# Shaping an antibody against a Roadblock/LAMTOR2 domain

The surface this antibody covers runs from the end of a helix, through a loop bearing a methionine, to neighboring strands and loops rich in aspartate. It belongs to a Roadblock/LAMTOR2 domain-containing protein from Actinomycetes, and the binder is an Fv, a pair of antibody variable domains.

Target sequence: MSDTSPPHPLTEILTSLRDRVMGVSESVLSTADGLLVVADTDSSHAESVAALAAATLGVGRRMADQAGVGALREVVARCGSGHVIVMAVGDRALLTVMGDDGLDLAALQRESPATVERLSRALAADVAR

Starting antibody: VH: QVQLVQSGAEVKKPGASVKVSCKAFGYFFKDHKIHWVRQAPGQGLEWVGWIDAKSGETNYAQKFQGRVTMTRDTSISTAYMELSRLRSDDTAVYYCARSRVRQNILNIWGQGTMVTVSS VL: DIQMTQSPSSVSASVGDRVTIACRASESIGIKLNWYQQRPGKAPQLLIYAADIVKSGVPSRFSGSGSGTDFTLTINSLQPEDFATYYCQQDYSSSVTFGGGTKLEIK

None of these antibodies has been made or assayed; structures and binding outcomes alike are computed. Numbering is sequential along each chain and follows no antibody convention. Each mutant is built on, and compared with, the best design so far, called the template.

## 1. Heavy-chain D31→N and light-chain G30→R

What is your call on this pair: keep, cut, or indifferent? Keep; predicted binding improves, and the mutant becomes the template.

Heavy-chain position 31 makes no lasting contact as either residue. Light-chain R30 just grazes target S16, where glycine has no steady contact, and heavy-chain R102 loses its salt bridge to target D42. These contacts do not explain the gain. Both substitutions make the antibody more positive, which may suit an acidic surface, but neither can be credited alone.

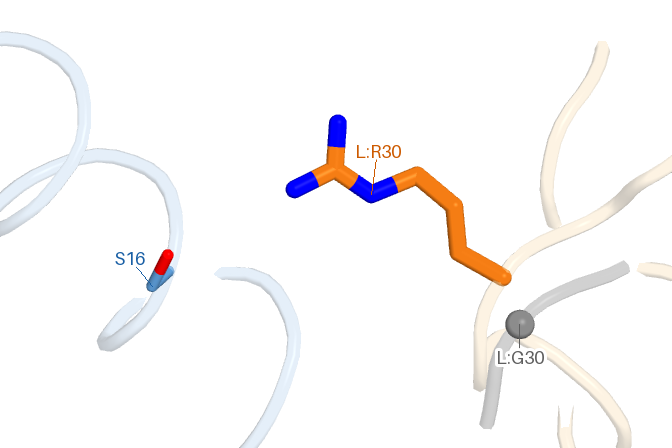
Light-chain G30→R is shown near target S16, with the old residue gray, the new one orange and the target blue. These views use one predicted model apiece and draw its polar contacts as dashes; some don't hold up in repeat predictions, and the text doesn't count them.

## 2. Heavy-chain R100→H

Does the R100→H mutant bind more tightly or more loosely than the template? More tightly, by prediction, so it becomes the new template.

Arginine lies against target S25, hydrogen-bonds to it and forms a salt bridge with target D100. Histidine instead nestles among target G23, D100 and G102, hydrogen-bonding to D100 and the G23 backbone. Elsewhere, heavy-chain F28 meets target S81 and heavy-chain H32 gains a hydrogen bond to target D101. A compact ring may fit beside these glycines better than a long charged chain.

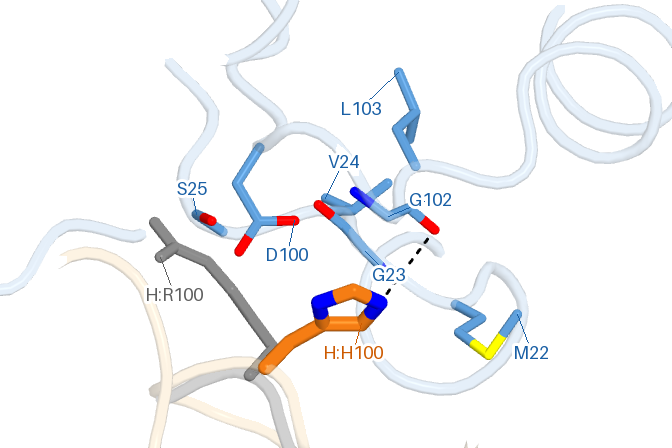
Heavy-chain R100→H is shown with target G23, S25, D100 and G102.

## 3. Heavy-chain R102→Y

What is the predicted effect of R102→Y on binding? Negative, and strongly so. The template stays.

In the template, this arginine forms salt bridges with target D40 and, once again, D42. It also hydrogen-bonds to the backbones of target S25 and D40 and makes a backbone hydrogen bond with target R18. Tyrosine rests against target R18, S25 and T41 but makes none of those bonds, and heavy-chain F28 leaves target S81. Aromatic packing apparently cannot replace a positive charge between two carboxylates.

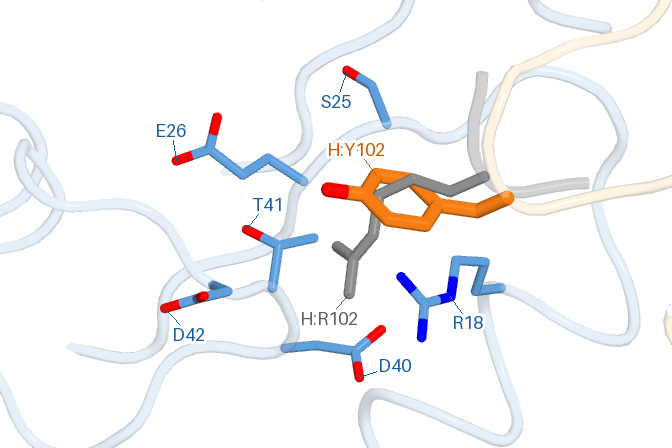
Heavy-chain R102→Y is shown with target R18, S25, D40, T41 and D42.

## 4. Heavy-chain Q103→M

If we swap in Q103→M, does the antibody hold the target any differently? Yes, it is predicted to lose much of its hold, and the substitution is dropped.

Glutamine hydrogen-bonds to the backbones of target R18, V21 and G23 while touching M22. Methionine contacts target R18 and M22 but makes no hydrogen bonds, and light-chain I31 loses touch with target D19. The two side chains are similar in size, so the likely loss is the amide, which can both donate and accept bonds along exposed backbone.

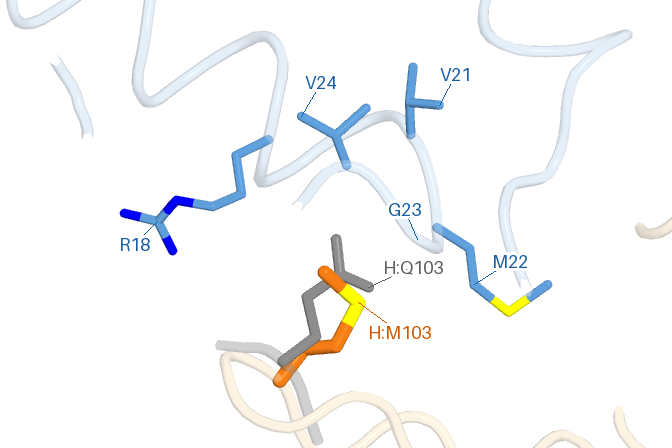
Heavy-chain Q103→M is shown with target R18, V21, M22 and G23.

## 5. Light-chain Y49→I and I53→W

Good or bad for binding: Y49→I together with I53→W? Very bad, in the prediction. Neither is carried forward.

Light-chain Y49, a framework residue, lies against target V21 and M22 and hydrogen-bonds to target D104, while light-chain I53 leans on target R20. The mutant cannot be placed reliably on the target, so its contacts are unknown. Losing the tyrosine, adding a bulky tryptophan, or both could be responsible.

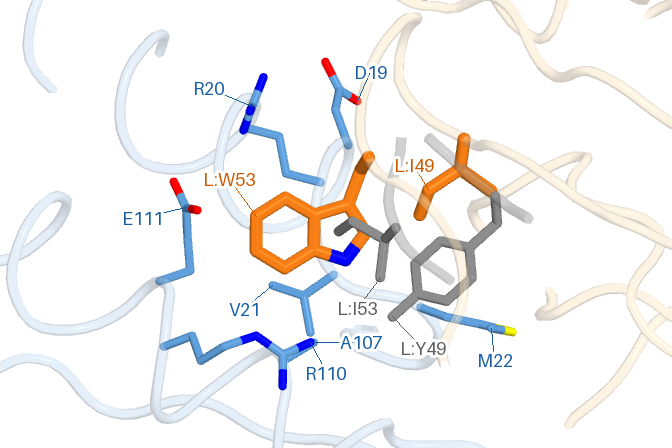
Light-chain Y49→I and I53→W are shown with target R20, V21 and M22.

## 6. Heavy-chain F28→H

Keep, cut, or indifferent: where does F28→H fall? Indifferent; predicted binding is about flat, and the template keeps phenylalanine.

Either ring sits against target S81. Target D101 loses both its hydrogen bond from heavy-chain H32 and its salt bridge with heavy-chain R98. The unchanged outcome suggests that these links contribute little.

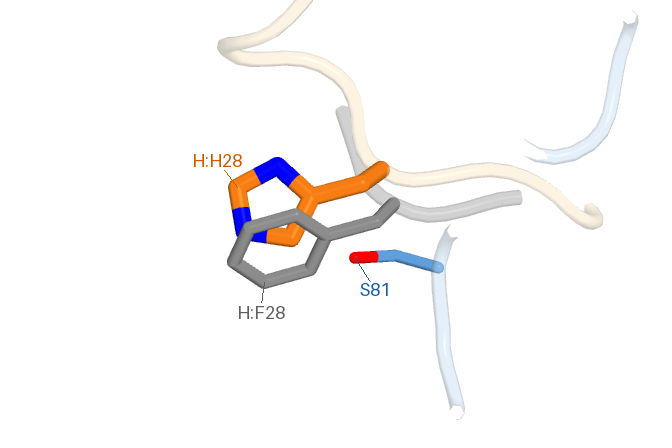
Heavy-chain F28→H is shown beside target S81.

## 7. Light-chain Y49→K

Would you expect the Y49→K mutant to bind more tightly or more loosely? Far more loosely, the prediction says, so tyrosine stays.

Tyrosine offers a flat ring to target V21 and M22 and a hydroxyl to target D104. Lysine could in principle pair with that aspartate, yet no dependable arrangement of the complex emerges. This substitution isolates position 49, and it suggests that a complementary charge is no substitute for the ring and its hydroxyl.

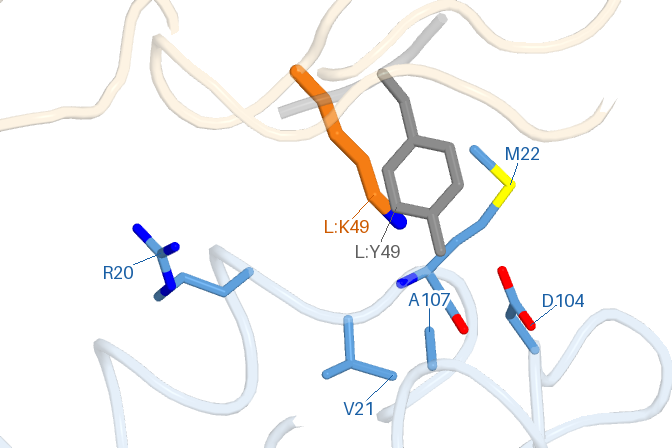
Light-chain Y49→K is shown with target V21, M22 and D104.

## 8. Heavy-chain R102→N and light-chain D52→E

What verdict describes this pair's effect on binding? Negative, by a wide predicted margin. The template is unchanged.

Asparagine keeps a hydrogen bond to the target S25 backbone but loses the salt bridges to target D40 and D42. Light-chain E52 preserves the salt bridge with target R20, although light-chain A50 and I53 no longer rest on that residue. Light-chain K32 also comes near the like-charged target R18. Given mutant 3, the missing arginine is the likelier cause, though the glutamate may contribute.

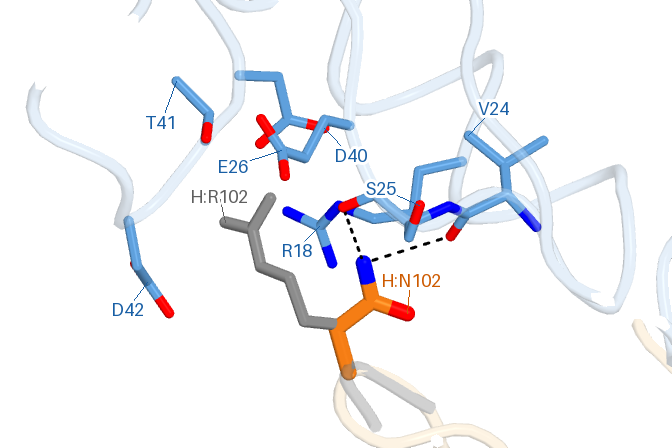
Heavy-chain R102→N is shown with target R18, S25, D40 and D42.

## 9. Heavy-chain H32→F and light-chain D52→T

With these two swapped in, does the antibody's grip change? Yes, the modelled grip weakens, and both are set aside.

Phenylalanine touches target D100 and D101 but cannot make histidine's hydrogen bond to D101. Threonine only brushes target R20, where aspartate forms a salt bridge. Heavy-chain R98 also loses its bridge to target D101, and light-chain I53 slips off target R20. Mutant 6 sheds the same D101 links at little cost, which points tentatively to the losses around R20.

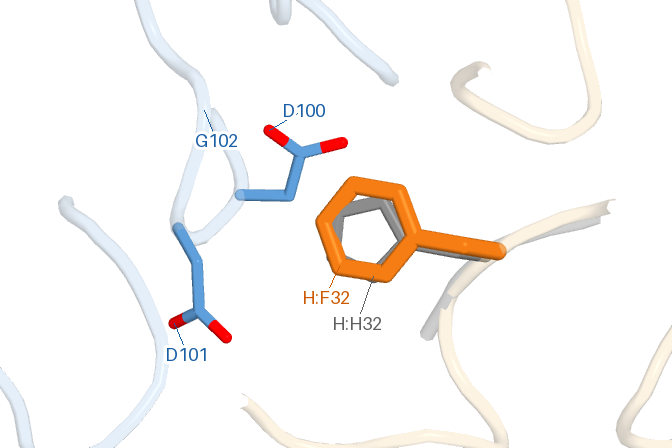
Heavy-chain H32→F is shown with target D100, D101 and G102.

## 10. Heavy-chain R98→K and R102→K

Is trading both arginines for lysines good or bad for binding? Bad, as computed, so the arginines remain.

Heavy-chain K98 has no steady contact in place of the bridge to target D101. Heavy-chain K102 keeps the salt bridge to target D42 and the bond to the S25 backbone, but loses target D40. The decline is smaller than with tyrosine or asparagine at 102. Charge plausibly does part of the job, with arginine's broad guanidinium reaching more partners, though the two substitutions are not separated here.

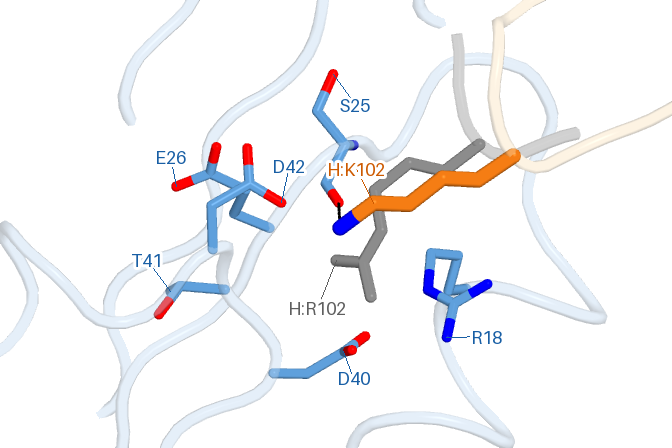
Heavy-chain R102→K is shown with target R18, S25, D40 and D42.

## 11. Heavy-chain R102→S

Your call on R102→S: keep, cut, or indifferent? Cut; predicted binding worsens greatly.

Serine only skims target R18 and V24, and arginine's salt bridges and hydrogen bonds all disappear. Large, medium and small neutral residues now share the same fate, so the position seems to need both reach and positive charge.

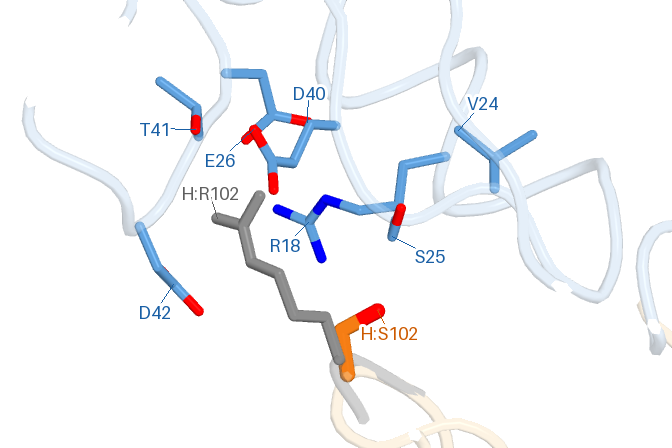
Heavy-chain R102→S is shown with target R18, V24, D40 and D42.

## 12. Heavy-chain H100→Y

Is binding tighter or looser with H100→Y than in the template? Looser, according to the prediction, and the substitution is discarded.

Tyrosine retains contact with target G23, D100 and G102 and adds M22. It exchanges histidine's hydrogen bonds to target G23 and D100 for bonds to the backbones of target G102 and L103. Touching more of the target does not help here; like arginine, tyrosine may be too large to sit comfortably.

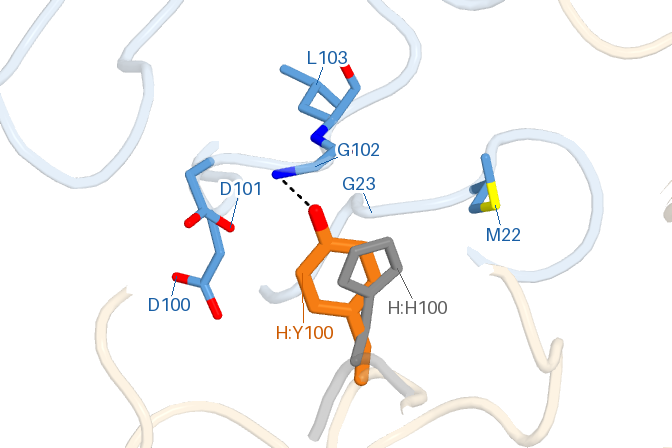
Heavy-chain H100→Y is shown with target M22, G23, D100, G102 and L103.

## 13. Heavy-chain N31→S and light-chain K32→D

What effect does this pair have on binding? Negative, with a large predicted loss. The template stands.

Heavy-chain position 31 is marginal either way: asparagine grazes target S81 and D100, and serine only D100. Light-chain K32 lies against target D19 and forms a salt bridge with it, whereas aspartate hardly reaches it. Light-chain I31 loses that target residue too. Replacing an attraction with two neighboring negative charges is the probable cause, although it is not tested alone.

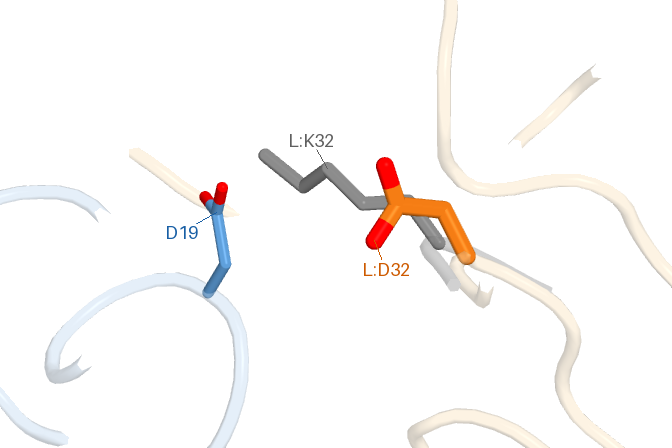
Light-chain K32→D is shown beside target D19.

## 14. Heavy-chain H100→P

If H100→P goes in, does the antibody hold on any differently? Yes, it is predicted to hold on better, and this mutant becomes the template.

Proline keeps only the contact with target G23. Histidine's hydrogen bonds vanish, as does the salt bridge from heavy-chain R98 to target D101, so contacts alone do not explain the gain. Proline is small and restricts the backbone, and it may steady the loop that presents heavy-chain R102 and Q103.

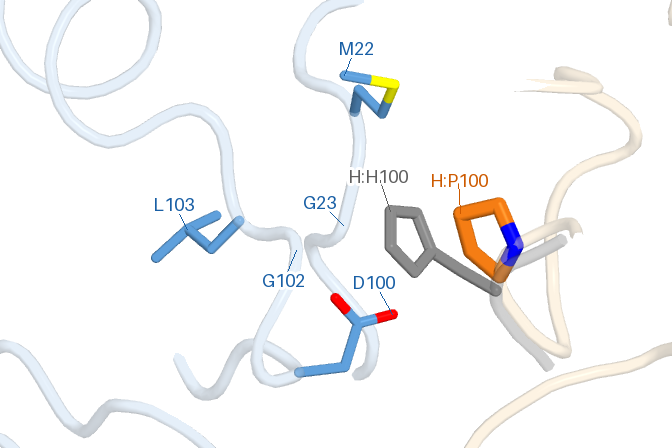
Heavy-chain H100→P is shown with target G23, D100 and G102.

## 15. Heavy-chain R98→K and light-chain K32→Y

Good or bad for binding: R98→K with K32→Y? Bad, in the model, and neither is kept.

Heavy-chain R98 now only brushes target D101 and G102, and lysine makes no lasting contact. Light-chain Y32 still touches target D19, but a hydrogen bond replaces the salt bridge. Backbone hydrogen bonds are also lost between heavy-chain R102 and target R18, and between light-chain A50 and target R20. The missing charge pair is a reasonable suspect, though R98→K cannot be cleared.

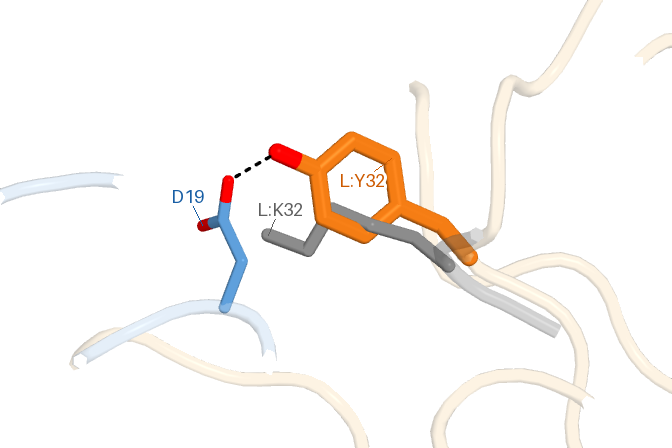
Light-chain K32→Y is shown beside target D19.

## 16. Heavy-chain I105→T

Keep, cut, or indifferent on I105→T? Indifferent; predicted binding is about the same, and the template retains isoleucine.

Both branched side chains rest on target M22. Heavy-chain Q103 gains a hydrogen bond to the target V24 backbone, while heavy-chain H32 loses its bond to target D101. The position appears to tolerate a smaller, more polar residue that still reaches the methionine.

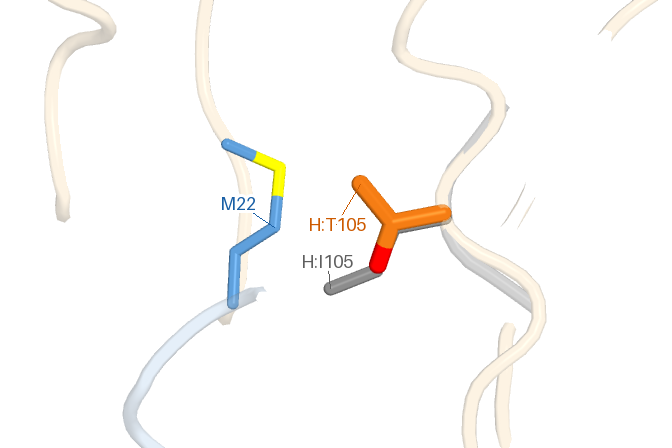
Heavy-chain I105→T is shown beside target M22.

## The resulting design and what the target wants

The best design overall is mutant 14, which carries heavy-chain D31→N, heavy-chain R100→P and light-chain G30→R. It is predicted to bind far better than the starting antibody, and its interface is modelled with confidence.

Final antibody: VH: QVQLVQSGAEVKKPGASVKVSCKAFGYFFKNHKIHWVRQAPGQGLEWVGWIDAKSGETNYAQKFQGRVTMTRDTSISTAYMELSRLRSDDTAVYYCARSPVRQNILNIWGQGTMVTVSS VL: DIQMTQSPSSVSASVGDRVTIACRASESIRIKLNWYQQRPGKAPQLLIYAADIVKSGVPSRFSGSGSGTDFTLTINSLQPEDFATYYCQQDYSSSVTFGGGTKLEIK

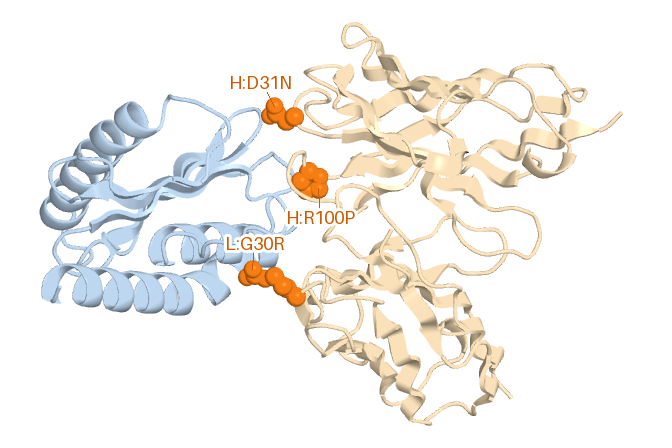
The whole final complex is shown with the target pale blue, the antibody pale orange and the side chains that differ from the start as orange spheres.

The predictions favor three anchors, each supported by a single substitution. Heavy-chain 102 needs arginine's long, positive side chain to reach target D40 and D42. Heavy-chain 103 needs glutamine's amide for the target backbone at R18, V21 and G23. Light-chain 49 needs tyrosine to cover target V21 and M22 and bond to D104. Less directly, paired substitutions support lysine at light-chain 32 opposite target D19 and an acidic residue at light-chain 52 opposite target R20.

The predicted gains lie outside those anchors. Heavy-chain 100 favors a compact residue, with proline the best of those tried, and heavy-chain N31 with light-chain R30 helps as a pair at the rim, perhaps through charge. Heavy-chain 28 tolerates histidine and heavy-chain 105 tolerates threonine.

The predictions argue against neutral residues at heavy-chain 102, a nonpolar one at 103, bulk at 100, removing the light-chain Y49 ring, and probably a negative charge facing target D19.